User: The target is a YCII-related domain-containing protein from Alphaproteobacteria, possibly a single domain of it: MPMFAFICRDGGDKSEARRTHLIEHLRYVESIVDHMVVGGPCPPTAPFDLRQFEASLMVYKAETMSQARELLENDPYYKNKIWDSVETLLFNPVAGTYIGGTTWDIVDGQMIRKANAQTAE

The starting antibody Fv, numbered sequentially along each chain, is: VH: EVQLVESGGGLVQPGGSLRLSCAASGFTISNQVIHWVRQSPGKGLEWVARIRVYNGDARYADSVKGRFTISADTSKNTAYLQMNSLRAEDTAIYYCSRYAGRFSTRLAYWGQGTLVTVSS VL: DIQMTQSPILLSASVGDRVTITCRASQDVIFLVAWYQQRTNGSPRLLIYSSSTLQSGVPSRFSGSRSGTDFTLTISSLQPEDIADYYCQQSFSFPWTFGAGTKVEIK

Predicted structure:
């Protein structure tokens, strides 16, 4: 199943709007959590401030881009225009702790896919 | 070959307890999501619970919250459904199921089911 | 909870007929509907997922479609082995819910 990463930028200070809609946003995410790879708010880096958010990274599992956008656009943060812009990437997660390490082995200088690395069925 | 085999069903009195097992073979459950779904003549198919095994994140149907606990033991490659305070309406065939793969959300693999009968 | 209202409850048809089963969600479930087949004494078998995607190994005479909150399973030419119960199921929000089922039989 393909994965779609959305970089959803606030485009300004949306701290009050994020607080106002937080509970409905969290309830939505809980309801669809099995359709997410990972998601969360993005603090600014200039200045570095972990108490502020300027974006969200939302990564969904879906068969098509149109389906992935339906998951995103039903989020209360999208519906209430907290996210001013959305950048979209088709995403293939091949390495990281969230996916259990690497999806490959290197054997005699050749990349070999691990069993079940991208198991569809 | 991917297989799921349920066990632990049987006859139990109201108020009693049972623990169902879902033994997995042909794959390791540690990166999987395991569901329990039950089926009865009165209610048809009813989703009961699921667990994301690697972190223990569990969800339950309202009808079983506080009475049922889903868990997994990766060293035994087995998921469990602990059923307490059983009621007549819990009488059903209980299936375990898993997604098609770790990045899928479709229930492609099902066990044969185990019958739980709650009767005095 | 999201209710999935399935119709008809019983469908009698002849071999070769086009068969249509419908399922209506009580609220928006977007594309997240699956269809299952269950033969007598069998476990549920996934046929269609994401409203219209055919599961691997399922015959191409099965198809699914979506119009808003209305979902349809179609068997283009009914075969004797298609005698079974059929269930829709939403996976948009917990608790996941199933339709009450449609029994398909040969008349």
């Amino acid at each position: 199943m393909p994965m779609f990463a959305f970089i959803c930028r606030d485009g300004g200070d949306k701290s009050e709007a994020r607080r106002t809609h937080l509970i409905e946003h969290l309830r939505y995410v809980e309801s669809i959590v099995d359709h997410m790879v990972v998601g969360g708010p993005c603090p600014p880096t200039a200045p570095f401030d972990l108490r502020q958010f300027e974006a969200s990274l939302m990564v969904y599992k879906a068969e098509t881009m149109s389906q992935a956008r339906e998951l995103l656009e039903n989020d209360p943060y999208y519906k209430n225009k907290i996210w001013d812009s959305v950048e979209t990437l088709l995403f293939n997660p091949v390495a990281g702790t969230y996916i259990g390490g690497t999806t490959w082995d290197i054997v005699d200088g050749q990349m070999i896919r691990k069993a079940n690395a991208q198991t569809a069925e | 070959e991917v297989q799921l085999v349920e066990s632990g069903g049987g006859l139990v009195q109201p108020g009693g307890s049972l623990r169902l097992s879902c033994a997995a073979s042909g794959f390791t459950i540690s990166n999987q999501v395991i569901h329990w779904v039950r089926q009865s003549p009165g209610k048809g198919l009813e989703w009961v619970a699921r667990i994301r095994v690697y972190n223990g994140d569990a969800r339950y149907a309202d009808s079983v919250k506080g009475r049922f606990t889903i868990s997994a033991d990766t060293s035994k490659n087995t998921a469990y459904l602990q059923m307490n305070s059983l009621r007549a309406e819990d009488t059903a065939i209980y299936y375990c199921s898993r997604y098609a793969g770790r990045f899928s959300t479709r229930l492609a693999y099902w066990g044969q089911g185990t019958l739980v009968t709650v009767s005095s | 909870d999201i209710q999935m209202t399935q119709s008809p409850i019983l469908l009698s048809a002849s071999v070769g007929d086009r068969v249509t089963i419908t399922c209506r969600a009580s609220q928006d479930v977007i594309f997240l509907v699956a269809w299952y087949q269950q033969r007598t004494n069998g476990s549920p078998r996934l046929l269609i997922y994401s409203s219209s995607t055919l599961q691997s190994g399922v015959p191409s005479r099965f198809s699914g479609s979506r119009s808003g909150t209305d979902f349809t399973l179609t068997i283009s030419s009914l075969q004797p082995e298609d005698i079974a119960d059929y269930y829709c199921q939403q996976s948009f929000s917990f608790p996941w819910t199933f339709g009450a089922g449609t029994k398909v039989e040969i008349k």

All structures and binding outcomes here are computed predictions, not laboratory measurements.

The first candidate is L:Q55N/L:F92V. On the light chain, L:Q55 has no steady contact, while L:F92 rests against the target's Y28 and I32. Is it predicted to bind more strongly than the starting design, our reference?

Advisor: No, it appears to bind far more weakly, and the prediction cannot place it reliably on the target. Valine is probably too short to cover the hydrophobic Y28 and I32 as a ring does, though L:Q55N may contribute.

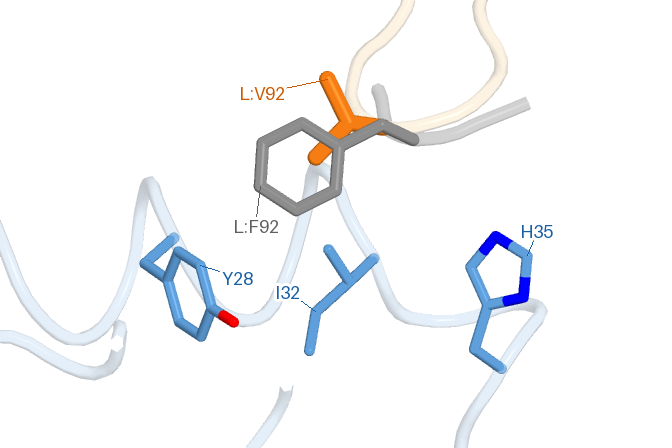
L:F92V beside target Y28, I32 and H35, with the old side chain gray, the new one orange and target residues blue. Each close-up shows one of several predicted models, with close polar atoms joined by dashes; the text goes by what most predictions agree on, which may be fewer bonds.

User: On the heavy chain, H:R50 forms a salt bridge with target D34 and H:R59 hydrogen-bonds to the backbone of target E30, while L:L32 touches target H35. Does H:R50E/H:R59Y/L:L32F impair binding?

Advisor: Yes, predicted binding is severely impaired, with no dependable docking. Glutamate could repel D34, tyrosine may miss the E30 backbone, and phenylalanine may crowd H35. Their separate effects are unknown.

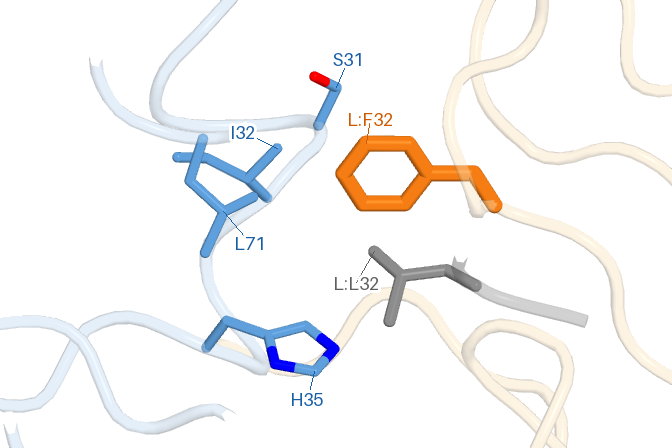
L:L32F near target S31, I32, H35 and L71.

User: H:A100 only grazes target A120 and E121, and the framework residue L:Y49 lies against target E63. Will the target be bound less tightly after H:A100L/L:Y49R?

Advisor: Yes, far less tightly, according to a prediction that leaves the binding geometry uncertain. Arginine looks suited to E63 by charge, so the old contacts do not readily explain this. The larger leucine might disturb the heavy CDR3 loop.

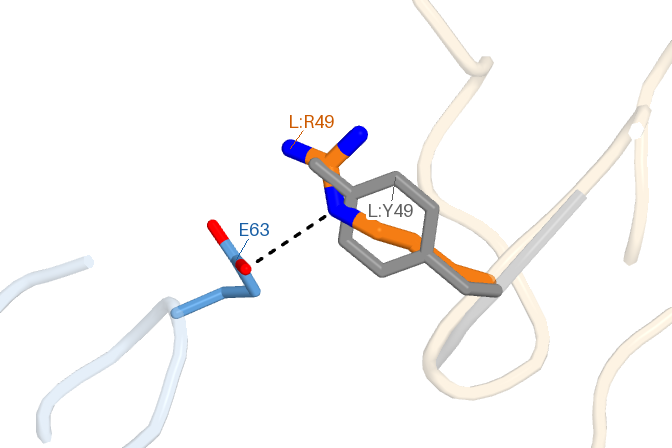
L:Y49R with target E63.

User: H:F103 contacts target M3 and I99, and H:S104 brushes target M1 and K61. H:T105 sits against target D34 and H35, hydrogen-bonding to the latter. Predict the consequence of H:F103L/H:S104Y/H:T105H for target engagement.

Advisor: Probably weaker engagement, with no trustworthy arrangement of the complex. Two small residues become rings, which may be too much bulk for this stretch of the loop, although the leucine could also matter.

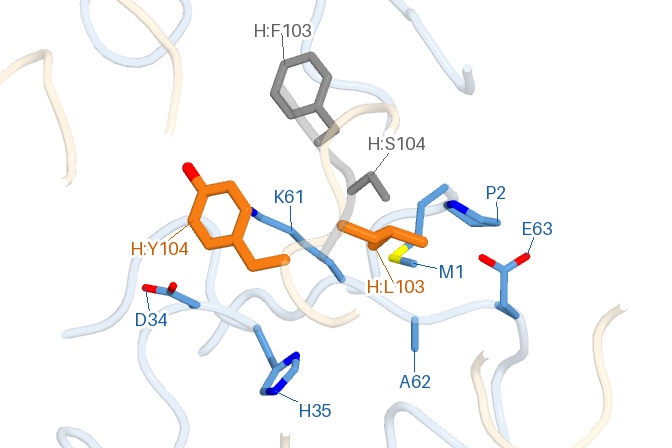
H:F103L/H:S104Y laid onto the reference pose, near target M1, D34, H35 and K61.

User: H:V33 lightly touches target D34, H:F103 meets target M3 and I99, and L:S56 has no stable partner. Does H:V33D/H:F103K/L:S56R render the binder less effective?

Advisor: Yes, it is predicted to be much less effective, and its position on the target is unresolved. Plausible causes are an acid next to D34 and a charged lysine in place of a hydrophobic contact.

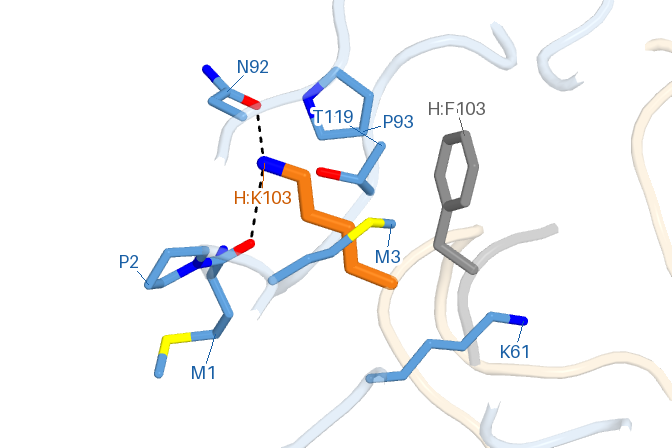
H:F103K near target M1, M3 and K61.

User: L:F31 lies across target Q67, E70 and L71, while L:S50 just reaches target E63 and Q67. Is L:F31V/L:S50R predicted to bind more strongly?

Advisor: No, it appears comparable, so the reference stays. L:V31 keeps only Q67, while L:R50 lies against E63 and forms a salt bridge with it. L:F92 gains L71 and a backbone hydrogen bond to target H35, and H:F103 gains K61. Meanwhile H:R102 and H:F103 let go of target I99, and L:Y49 loses E63. The gains and losses may simply cancel.

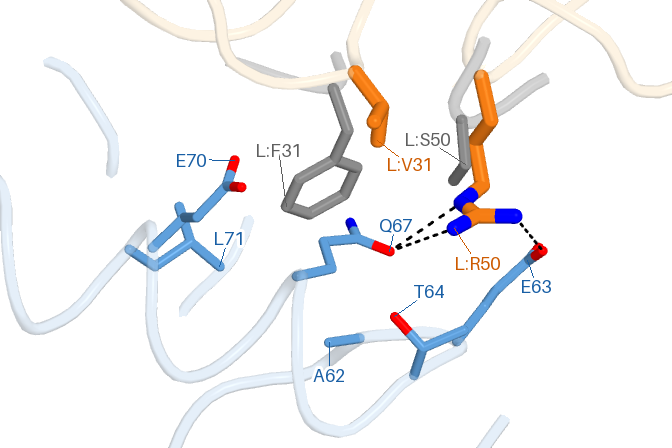
L:F31V/L:S50R with target E63, Q67, E70 and L71.

User: The binder's H:H35 skims target D34, H:R50 pairs with that same aspartate, and L:F92 covers target Y28 and I32. Does H:H35N/H:R50E/L:F92K impair binding?

Advisor: Yes, heavily, in the prediction, and no convincing complex emerges. Glutamate again faces an acid, and lysine brings charge to a hydrophobic patch. Either could be costly, and the asparagine's share is unknown.

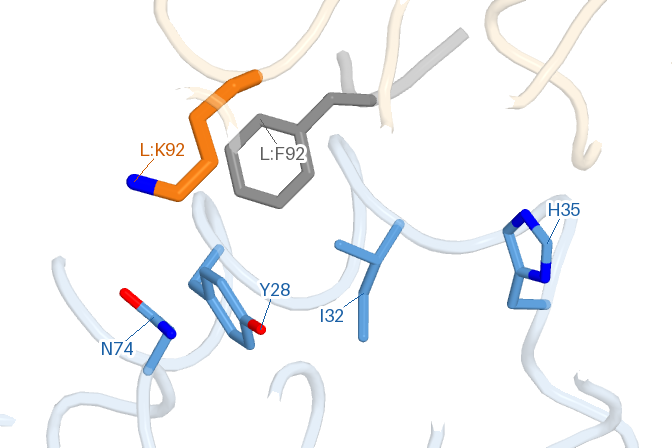
L:F92K beside target Y28, I32 and H35.

User: L:D28 has only a glancing contact with target N74, as does L:S50 with target E63 and Q67. Will the target be bound less tightly after L:D28S/L:S50A?

Advisor: Yes, it is expected to be bound less tightly, and the docking becomes uncertain. Such light contacts do not account for the loss. These polar residues might help shape their loops.

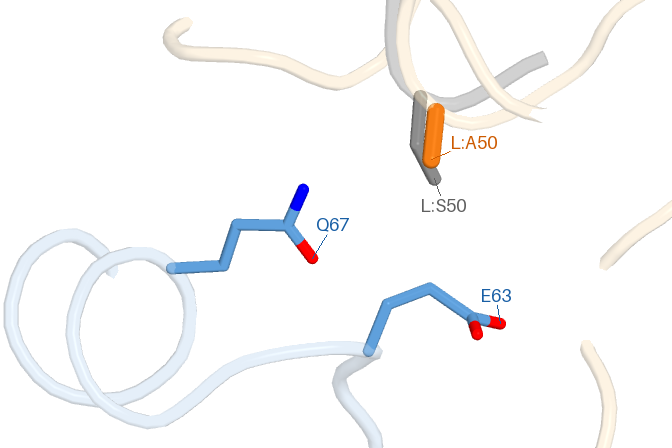
L:S50A near target E63 and Q67.

User: L:F92 leans on target Y28 and I32, and its neighbor L:S93 grazes target S31. Predict the consequence of L:F92N/L:S93Y for target engagement.

Advisor: Probably much weaker engagement, without a reliable placement. Polar asparagine seems a poor match for that patch, and an adjacent tyrosine does not rescue it. Valine, lysine and asparagine at L:92 all appear in much weaker predicted binders, which suggests the ring matters, though none comes alone.

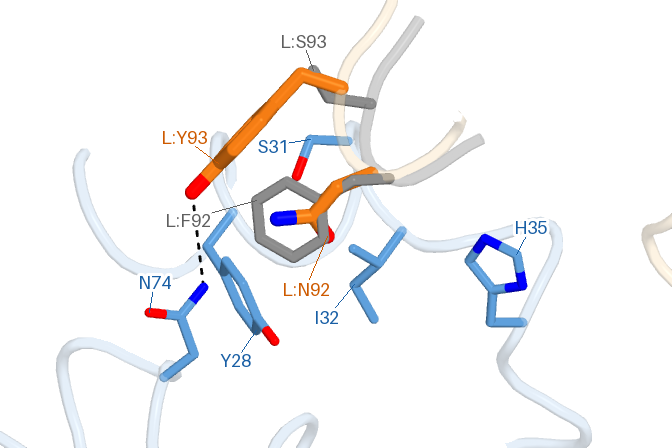
L:F92N/L:S93Y near target Y28, S31 and I32.

User: H:R50 makes a salt bridge to target D34, and H:Y99 both touches and hydrogen-bonds to it. H:T105 touches target D34 and H35, with a hydrogen bond to H35. Does H:R50S/H:Y99F/H:T105V render the binder less effective?

Advisor: Yes, far less effective by prediction, with no settled binding mode. Phenylalanine and valine roughly preserve shape but lack hydroxyls, and serine lacks arginine's charge and reach. Stripping so much polar support from around D34 and H35 at once is the likely problem.

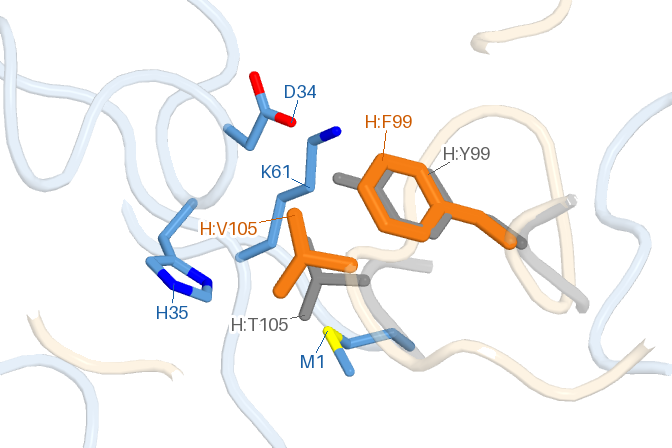
H:Y99F/H:T105V laid onto the reference pose, beside target D34 and H35.

User: H:F103 contacts target M3 and I99, H:T105 touches target D34 and hydrogen-bonds to target H35, and L:I30 rests on target E70 and L71. Is H:F103I/H:T105P/L:I30L predicted to bind more strongly?

Advisor: Yes, it appears to bind more strongly and becomes the reference. The binder shifts on the target. H:I103 lies against K61 and makes a backbone hydrogen bond to it, H:P105 nestles against D34 and H35, and L:L30 meets E70 and N74. H:R52 is no longer close to the like-charged K61, although L:D28 now approaches the like-charged E70.

The H:R50 salt bridge and the hydrogen bonds from H:R59 and H:T105 disappear, so this pose evidently does without them. Proline may stiffen the loop in a useful shape, which histidine and valine would not, but no edit can be credited alone.

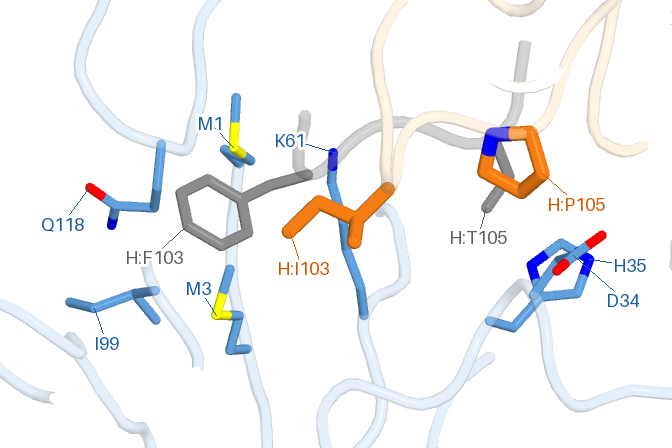
H:F103I/H:T105P with target M3, D34, H35, K61 and I99.

User: In this reference, H:Y99 hydrogen-bonds to target D34, H:R106 forms a salt bridge with target E121, and L:D28 sits near target E70. Does H:Y99I/H:R106I/L:D28E impair binding?

Advisor: Yes, predicted binding is greatly impaired. The pose moves, H:I99 has no lasting contact, H:I106 touches M1 instead of E121, and L:E28 remains an acid close to E70. H:R50 regains D34, H:I103 reaches M3 and L:L30 reaches L71, without making up the loss. As with phenylalanine at H:99, the missing hydroxyl is a suspect, as is the lost E121 bridge.

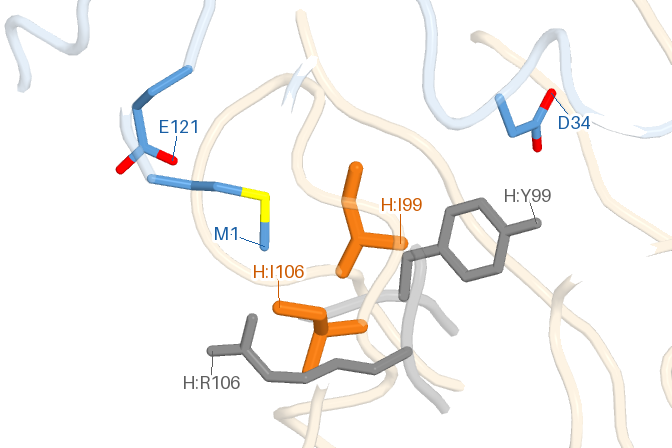
H:Y99I/H:R106I near target M1, D34 and E121.

User: H:R102 now just brushes target Y98, while H:I103 lies against target K61 and hydrogen-bonds to it through the backbone. Will the target be bound less tightly after H:R102K/H:I103F?

Advisor: No, more tightly, the prediction suggests, and this becomes the reference. H:K102 only grazes D34. The restored H:F103 lacks that hydrogen bond but spreads over M36, V37 and K61, a different site from its original one. Broader nonpolar contact plausibly helps, though the lysine may contribute. The earlier gain therefore need not have come from isoleucine.

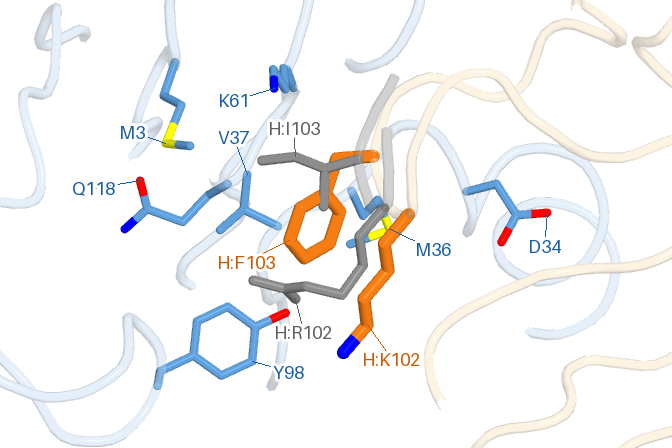
H:R102K/H:I103F with target D34, M36, V37, K61 and Y98.

User: H:R52 forms a salt bridge with target D34, and L:L32 touches target H35. Predict the consequence of H:R52L/L:L32I for target engagement.

Advisor: Probably much weaker engagement, so the reference stands. H:L52 scarcely reaches D34, while L:I32 keeps H35. H:R50 pairs with D34 again and L:L30 gains L71, but H:F103 loses M36. The lost H:R52 bridge is the likelier cause, and H:R50 seems unable to stand in for it, though isoleucine's branching could also matter.

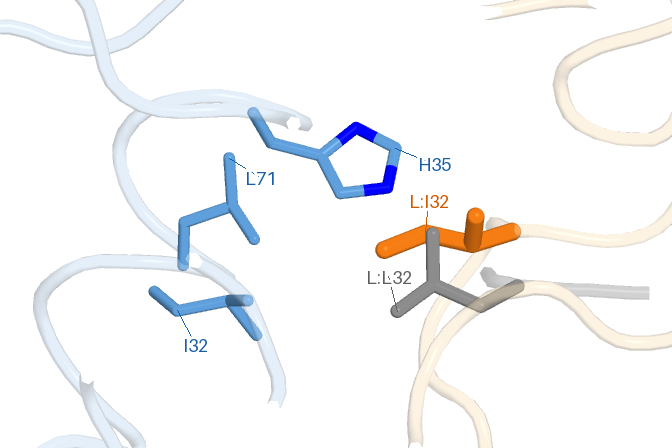
L:L32I beside target I32, H35 and L71.

User: Which design is best overall, and what does this target want from a binder?

Advisor: The best carries H:R102K/H:T105P/L:I30L, with H:F103 back as it began. It is predicted to bind far better than the start, with moderate confidence in its interface.

Its sequence is: VH: EVQLVESGGGLVQPGGSLRLSCAASGFTISNQVIHWVRQSPGKGLEWVARIRVYNGDARYADSVKGRFTISADTSKNTAYLQMNSLRAEDTAIYYCSRYAGKFSPRLAYWGQGTLVTVSS VL: DIQMTQSPILLSASVGDRVTITCRASQDVLFLVAWYQQRTNGSPRLLIYSSSTLQSGVPSRFSGSRSGTDFTLTISSLQPEDIADYYCQQSFSFPWTFGAGTKVEIK

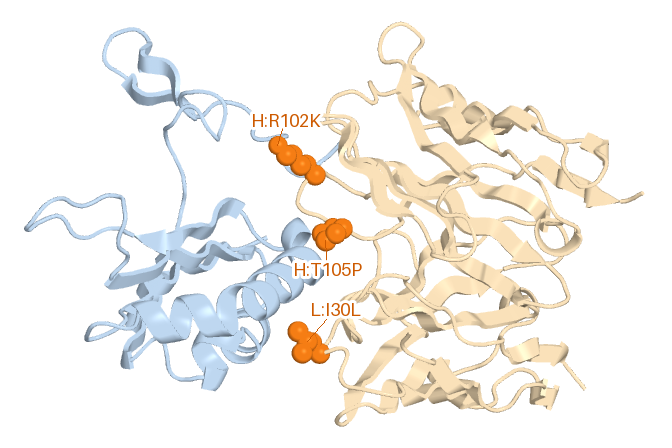
The whole final complex, with the target pale blue, the binder pale orange and side chains that differ from the start as orange spheres.

The predictions favor surrounding target D34 with a positive charge at H:R52, a hydrogen-bonding hydroxyl at H:Y99 and a compact proline at H:P105. That proline and the leucine at L:L32 also cradle target H35. On either side they favor aromatic rings, with H:F103 on target M36, V37 and K61, and L:F92 on target Y28 and I32.

Along the target helix from Q67 to N74, hydrophobic L:L30 and L:F31 supply contact and L:R66 pairs with E70, while L:T53 touches nearby E63. There is some latitude here, since valine at L:31 is tolerated alongside arginine at L:50.

The predictions disfavor acids facing D34, removing its partners at H:52 or H:99, small or polar residues at L:92, lysine at H:103, and added bulk at H:104 and H:105. Every candidate combines edits, so these preferences remain inferences about individual positions.